The binder, a nanobody (VHH), covered a patch of β-strands and adjoining loops on a single-stranded DNA-binding protein from Flavobacteriia. This surface mixed aliphatic side chains with polar and charged ones, and drew on both ends of the target chain as well as a strand between them. All structures and all changes in binding described here came from computation, not experiment.

Target sequence: MSLRNKITLIGRTGKDVEIVQFENGKLAKVSLATSDYYTNALGEKVEETQWHNLVCNGKLADLMEKYVEKGKEIAVEGKVVYRNYDDKEGQKRYITEVRVDQLVLLGSK

Starting nanobody: QVQLVETGGGLVQPGGSLRLSCTASGFTFSIYIMTWYRQAPGKQRELVAVILSIGSPTNYTDSVRGRFTISRDNTKNMVYLQMNSLKPEDTAVYYCNVALSDSWGQGTQVTVSS

In silico complex, binder last:
């Protein structure tokens, strides 16, 4: 692991984990919500939520499949990956993912 | 490989305080999430507290929130658990751990006598 590209997040999952199965492995995908709270210039309290695309494989994918359901609070660390792919219409699409390399299951739901 | 040595346990009265320490070796301590777990007799090991690699944010199981504080010293490869306002239900063997590791130390016994 490297400190050059490191992201840390505590949040709640937005959906059940999606498993993508290959012949020689599997990938777990899940969305994670992190929320910030602040008071804007009008004195109004605002909740700002960011969504993160988490991906992992190997032992972590097994743990996510077994223990992570919608609404689960988790702590993760990993790295940010920017990638692209061509969709069905041949258009290039861009996605930002967090490649998770550490996972802790937190207590509430 | 991964070695974790817990210290600081003991016998205390309800309302008392203890500070647990964990010395970690065999991995690059400063880039890993560290945790404290506890196991009471006849129960499964449960998460108590977590601290991310940069020393914050931290998170706690509900039963200890506001009473326990996890901290770390990345220069000494140490993680700590300050336990205040101890209750009989906090009686357990306490273990530190590194995320993704099945390696466990011997733990340190905390006994809160009512």
């Amino acid at each position: 692991m490297s400190l050059r590209n490191k992201i840390t997040l505590i949040g709640r999952t937005g959906k059940d984990v999606e498993i993508v199965q290959f012949e020689n492995g599997k990938l777990a995908k899940v969305s994670l919500a992190t929320s910030d709270y602040y008071t804007n210039a009008l004195g109004e309290k605002v909740e700002e939520t960011q969504w993160h695309n988490l991906v992992c494989n190997g032992k972590l994918a097994d743990l996510m499949e077994k223990y992570v359901e919608k609404g689960k609070e988790i702590a993760v660390e990993g790295k940010v990956v920017y990638r692209n792919y061509d969709d069905k219409e041949g258009q290039k699409r861009y996605i930002t993912e967090v490649r998770v390399d550490q996972l802790v299951l937190l207590g509430s739901k | 490989q991964v070695q974790l040595v817990e210290t600081g346990g003991g016998l205390v009265q309800p309302g008392g305080s203890l500070r647990l320490s964990c010395t970690a070796s065999g991995f690059t301590f400063s880039i890993y999430i560290m945790t404290w777990y506890r196991q009471a007799p006849g129960k499964q090991r449960e998460l108590v507290a977590v601290i991310l690699s940069i020393g914050s944010p931290t998170n706690y199981t509900d039963s200890v929130r506001g009473r326990f504080t996890i901290s770390r010293d990345n220069t000494k490869n140490m993680v700590y658990l300050q336990m205040n306002s101890l209750k009989p239900e906090d009686t357990a063997v306490y273990y530190c751990n590194v995320a993704l590791s099945d390696s466990w130390g011997q733990g340190t016994q905390v006994t809160v006598s009512s």

Residues were numbered sequentially along each chain, not by an antibody scheme. Each variant carried one new edit to the nanobody and was compared with the incumbent, the best design up to that point.

## Variant 1: I33Y

I33Y was predicted to weaken binding severely. In CDR1, I33 had packed against target V76, E77, Q102 and V104, with a backbone hydrogen bond to Q102. The tyrosine variant could not be placed reliably on the target, perhaps because the ring was too large for this enclosed site.

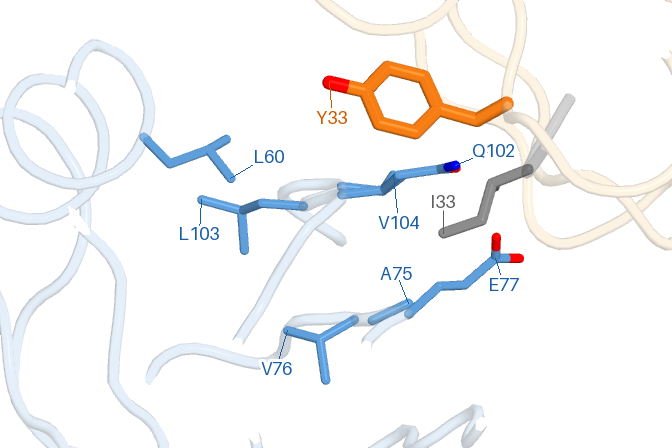
I33Y beside target V76, E77, Q102 and V104, with the old side chain in gray, the new one in orange and target residues in blue. Only one of the repeated predictions is pictured each time, with dashes for its possible hydrogen bonds; only those that persist from model to model count as bonds in the text.

## Variant 2: A99S

A99S was expected to leave affinity essentially unchanged. The CDR3 alanine had rested against target Q102, and serine kept that contact while adding a hydrogen bond to it. The new bond may only have repaid the cost of taking the hydroxyl out of water.

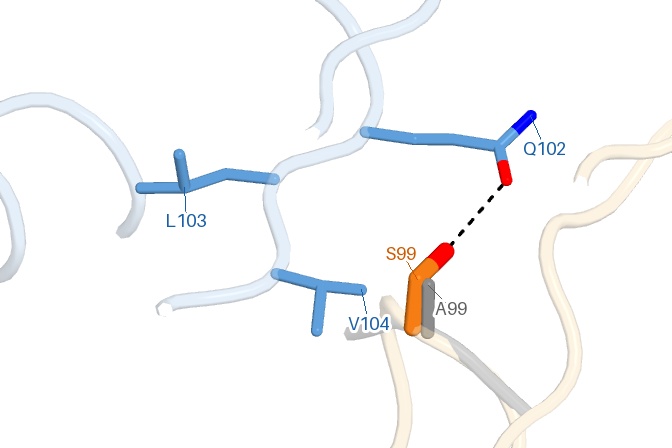
A99S with target Q102, L103 and V104.

## Variant 3: L100G

Little change in binding was predicted for L100G. Glycine gave up the CDR3 leucine's packing on target L60 and only grazed target K59, while binder L52 gained contact with target E77. The leucine side chain apparently contributed little, or its loss was offset.

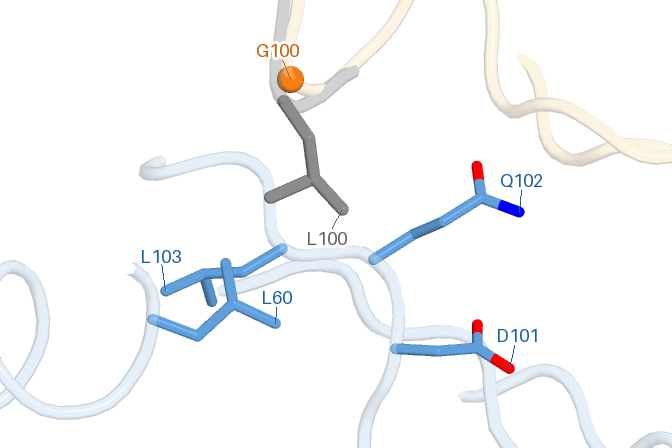
L100G with target L60, Q102 and L103.

## Variant 4: I33P

I33P was expected to reduce affinity sharply, and no dependable bound structure emerged. Proline lacks an amide hydrogen and constrains the main chain, so it could have disrupted both the backbone hydrogen bond to target Q102 and the packing that isoleucine supplied.

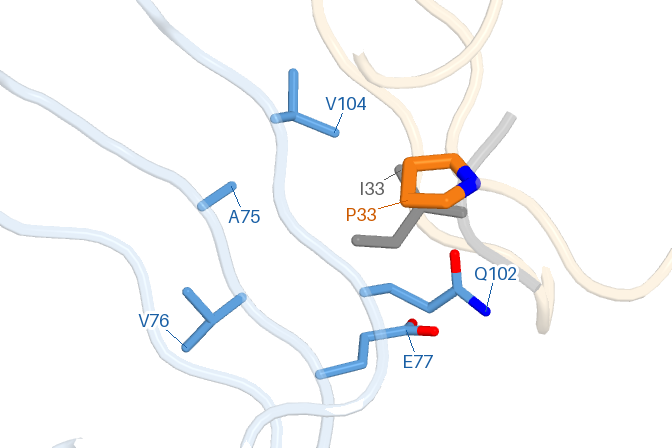
I33P with target V76, E77, Q102 and V104.

## Variant 5: I33L

I33L was predicted to weaken binding, and its placement on the target was uncertain. Leucine matches isoleucine in size and hydrophobicity but branches one carbon farther out. The fit against target V76, E77, Q102 and V104 therefore seemed to depend on exact shape.

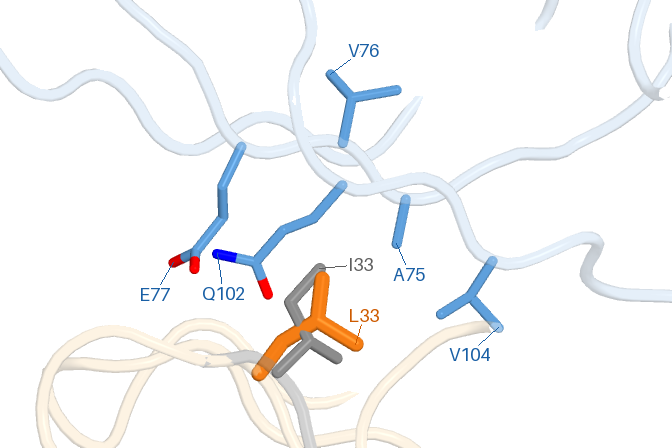
I33L with target V76, E77, Q102 and V104.

## Variant 6: V50Y

V50Y was expected to hurt binding. The CDR2 valine had lain against target V104 and L106, whereas the tyrosine variant had no well-defined bound arrangement. A bulky ring with a polar tip was probably a poor match for this close aliphatic contact.

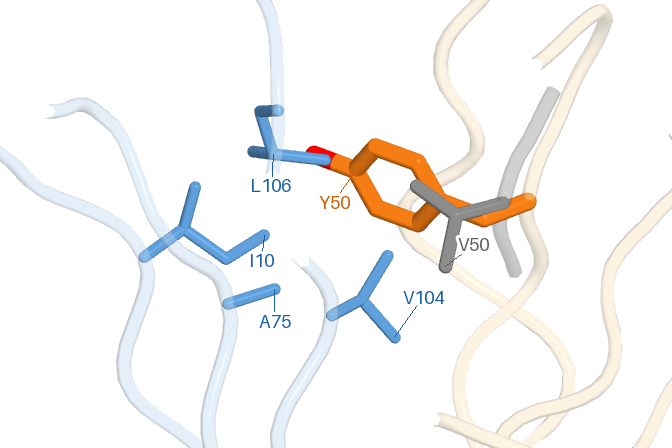
V50Y with target I10, A75, V104 and L106.

## Variant 7: I33H

A loss of affinity was predicted for I33H, again without a trustworthy model of the complex. A flat, polar imidazole presumably could not reproduce isoleucine's fit against target V76 and V104. Together, the substitutions at this position pointed to a need for a compact, β-branched hydrophobe.

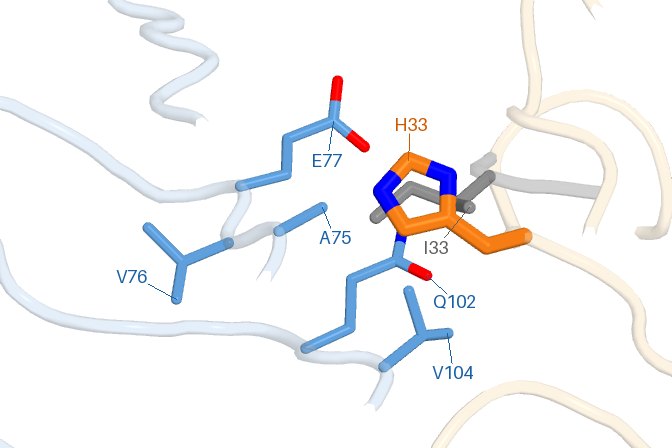
I33H with target V76, E77, Q102 and V104.

## Variant 8: T35F

T35F was predicted to weaken binding greatly. The small CDR1 threonine had packed on target V104, and with phenylalanine the binding mode became unclear. The ring may have crowded either V104 or the neighbouring nanobody side chains.

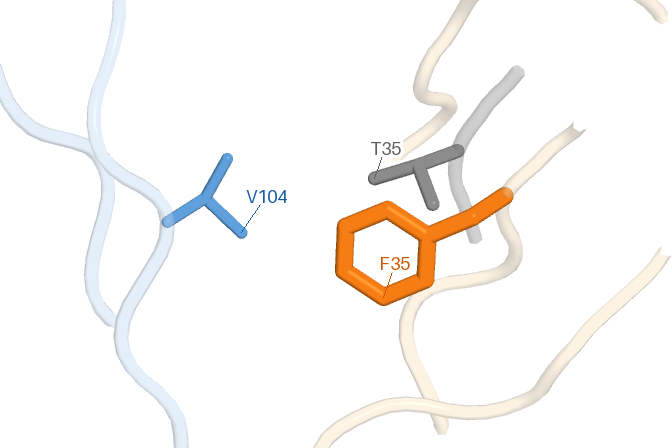
T35F with target V104.

## Variant 9: Y32H

Y32H was expected neither to help nor to hurt appreciably. The CDR1 tyrosine had contacted target M1 and Q102, and histidine retained only Q102. The contact with the target's N-terminal methionine thus appeared dispensable.

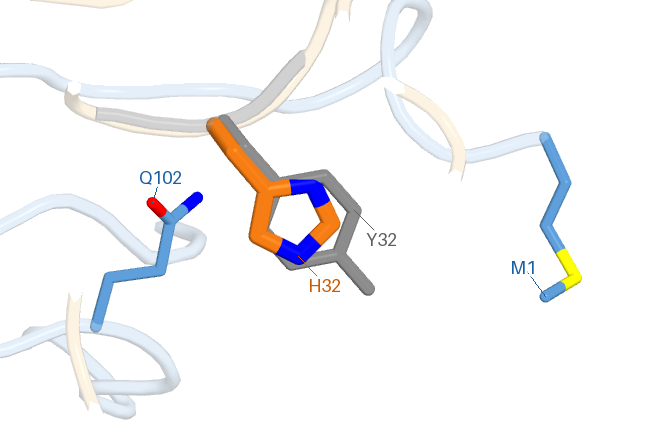
Y32H with target M1 and Q102.

## Variant 10: L100Q

L100Q was predicted to strengthen binding, and the variant became the incumbent. Leucine had packed on target L60, whereas glutamine only brushed target L63 and L103. These light contacts did not explain the gain, although an amide can hydrogen-bond to exposed strand backbone in a way that neither leucine nor glycine offers.

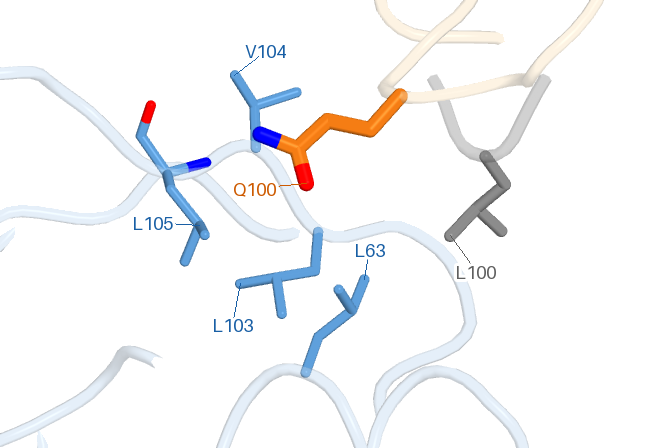
L100Q with target L63, L103, V104 and L105, the old binder laid onto the new pose.

## Variant 11: P57W

On the L100Q background, P57W was expected to have little effect on affinity. Tryptophan packed on target I10, as the CDR2 proline had. Binder Q100 gained hydrogen bonds to the backbone of target L103 and L105, but packing was lost between binder I33 and target V76, binder V50 and target L106, and binder L52 and target I10. Gains and losses may have cancelled.

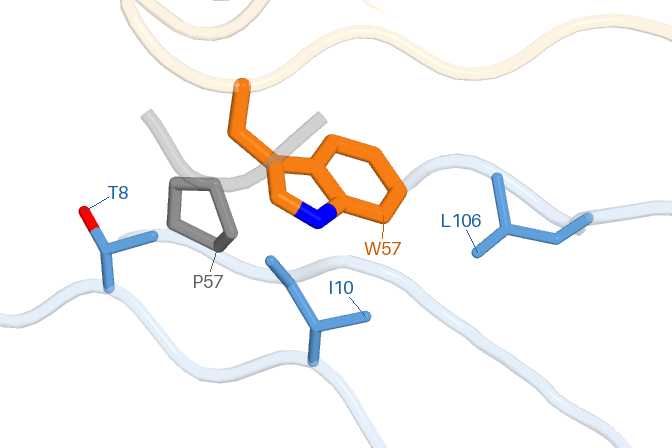
P57W with target T8, I10 and L106.

## Variant 12: Y32T

Predicted binding held about steady with Y32T. Threonine lost the tyrosine's contact with target M1 and made only glancing contact with target Q102. Along with Y32H, this suggested that the interface did not rely on a large ring here.

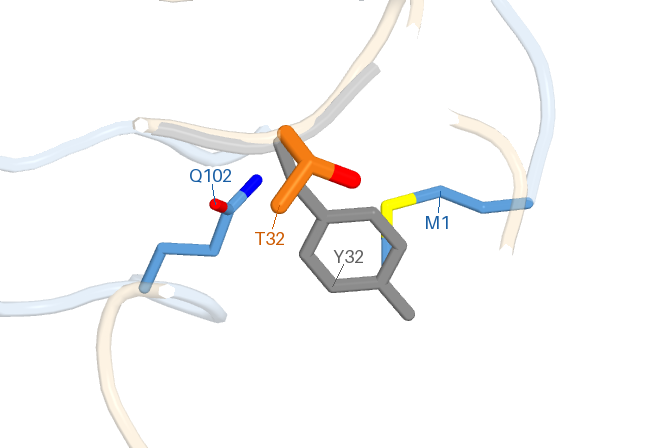
Y32T with target M1 and Q102.

## Variant 13: S53Y

S53Y was expected to reduce affinity substantially. The CDR2 serine had hydrogen-bonded to target E77 through both its backbone and its hydroxyl. Tyrosine kept only the backbone bond and packed on target L3, K6 and E77, while binder Q100 gained a bond to the backbone of target L105. The added contacts apparently could not make up for replacing a small, well-placed donor with a bulky ring.

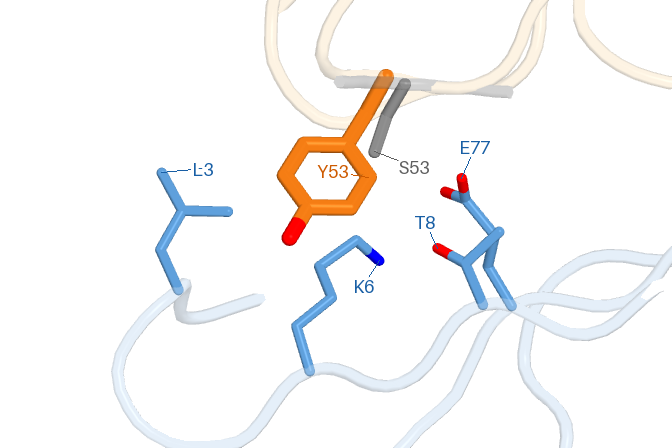
S53Y with target L3, K6, T8 and E77.

## Variant 14: N59H

N59H was expected to enhance affinity, making N59H/L100Q the incumbent. In the preceding incumbent, this CDR2 asparagine had hydrogen-bonded to target E73 and packed on target L106. Histidine kept only the L106 contact, and its ring may have covered the leucine better. Binder Q100 also gained the bond to the backbone of target L105, but that bond had appeared with P57W and S53Y too, so it was not a sufficient explanation.

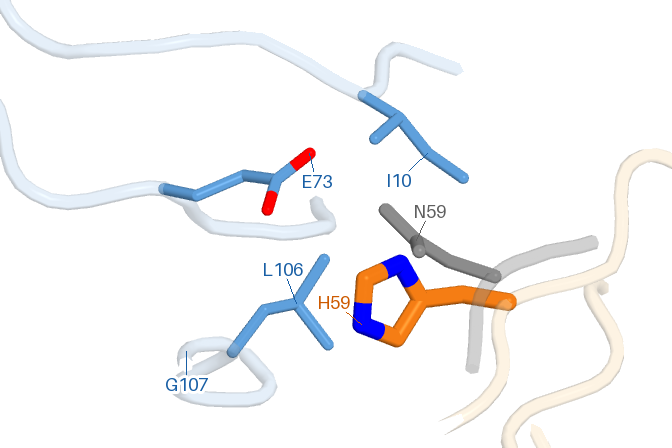
N59H with target I10, E73, L106 and G107.

## Variant 15: V50E

A large drop in affinity was predicted for V50E, which yielded no credible bound structure. In the incumbent, V50 only lightly touched target V104 and L106, yet a carboxylate there would probably have been buried without a partner. As with V50Y, a larger, more polar residue seemed ill suited to this space.

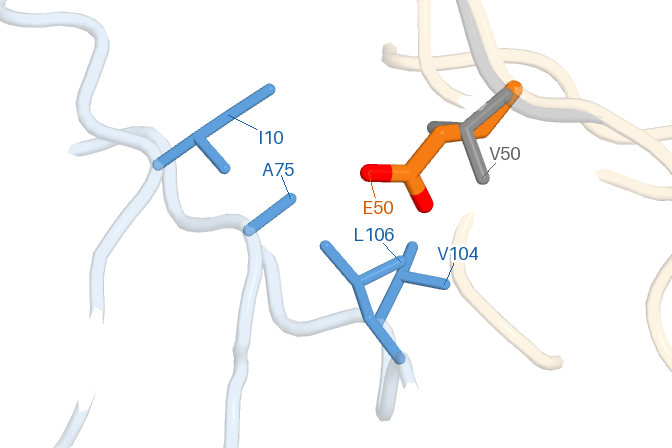
V50E with target I10, A75, V104 and L106, the variant laid onto the earlier design's pose.

## Variant 16: S56D

S56D was predicted to weaken binding. The CDR2 serine had just grazed target T8, and aspartate made no consistent contact with the target. Binder D102 gained a salt bridge to target K59, but the contacts left the overall loss unexplained.

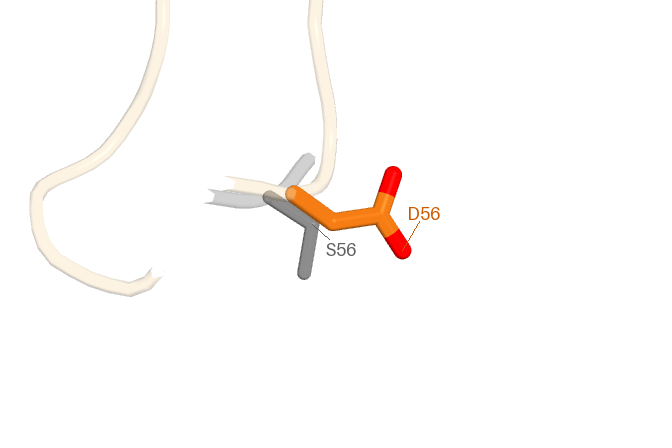
S56D, with no target residue close enough to be drawn.

## Variant 17: L52M

L52M was predicted to strengthen binding and was carried forward, giving the incumbent L52M/N59H/L100Q. The CDR2 leucine had packed on target T8, I10 and E77, and methionine kept these contacts while also reaching target A75. Its longer, flexible chain probably filled the space over the strands more completely.

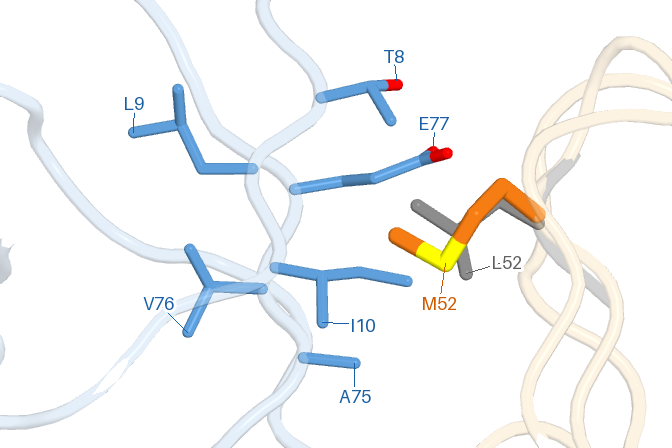
L52M with target T8, I10, A75 and E77.

## Variant 18: I31V

I31V was expected to make little difference to affinity. Like the CDR1 isoleucine, valine packed on target M1 and L3 and formed backbone hydrogen bonds to target K6 and Q102. The extra carbon of isoleucine appeared unnecessary.

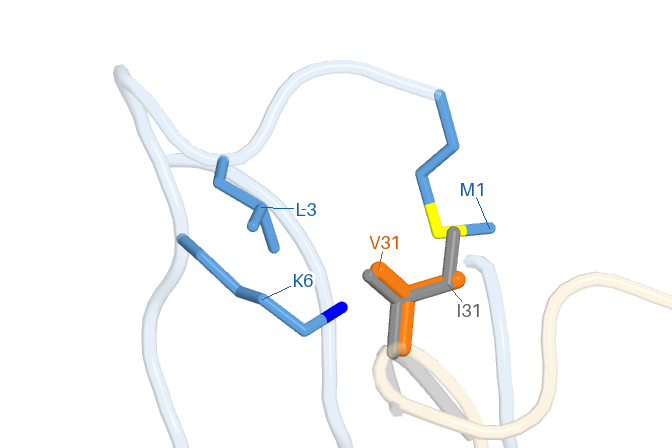
I31V with target M1, L3 and K6.

## Variant 19: S53H

S53H was expected to hurt binding. Histidine preserved both the backbone and side-chain hydrogen bonds to target E77 and added packing on target K6 and E77, while binder P57 gained contact with target T8. Since those bonds survived, ring bulk was the likelier problem shared with S53Y, and keeping the side-chain bond may explain why histidine cost less.

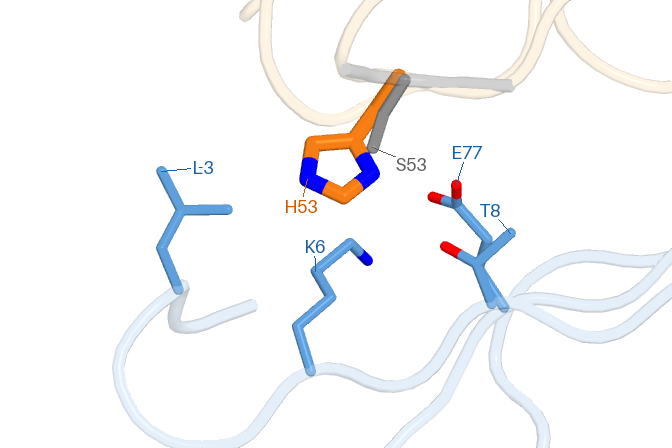
S53H with target L3, K6, T8 and E77.

## The final design and the target's preferences

The best design overall was L52M/N59H/L100Q. It was predicted to bind far more strongly than the starting nanobody, and its interface was modelled with confidence.

Final nanobody: QVQLVETGGGLVQPGGSLRLSCTASGFTFSIYIMTWYRQAPGKQRELVAVIMSIGSPTHYTDSVRGRFTISRDNTKNMVYLQMNSLKPEDTAVYYCNVAQSDSWGQGTQVTVSS

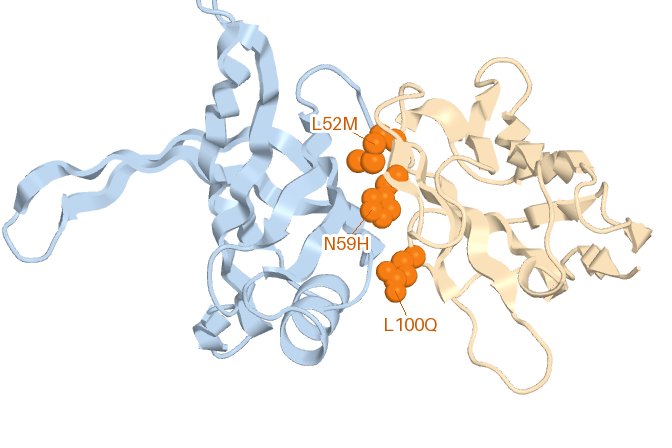
The final complex, with the target in pale blue, the binder in pale orange and side chains that differ from the start as orange spheres.

The predictions favored compact side chains over the strand surface around target V104. Binder I33 anchored this region, and even leucine did not replace it. Binder T35 and framework L47, the latter untested, also packed on V104, and the nearby binder position 50 favored valine over tyrosine or glutamate. Hydrogen bonds from the backbone of binder residues 31 and 33 to target Q102, and from binder S53 to target E77, complemented the packing.

Around this core, the predictions favored a flexible methionine at binder position 52 across target T8, I10, A75 and E77, a histidine at 59 against target L106, and a glutamine at 100, which in the final model packed on target L105 and hydrogen-bonded to its backbone. Binder positions 31, 32, 57 and 99 tolerated the substitutions tried, without clear benefit. The changes to avoid were any of the tested replacements of I33, aromatic rings at 35, 50 or 53, and acidic residues at 50 or 56. Overall, the models favored a close fit to the target's strands over added bulk or extra contacts alone.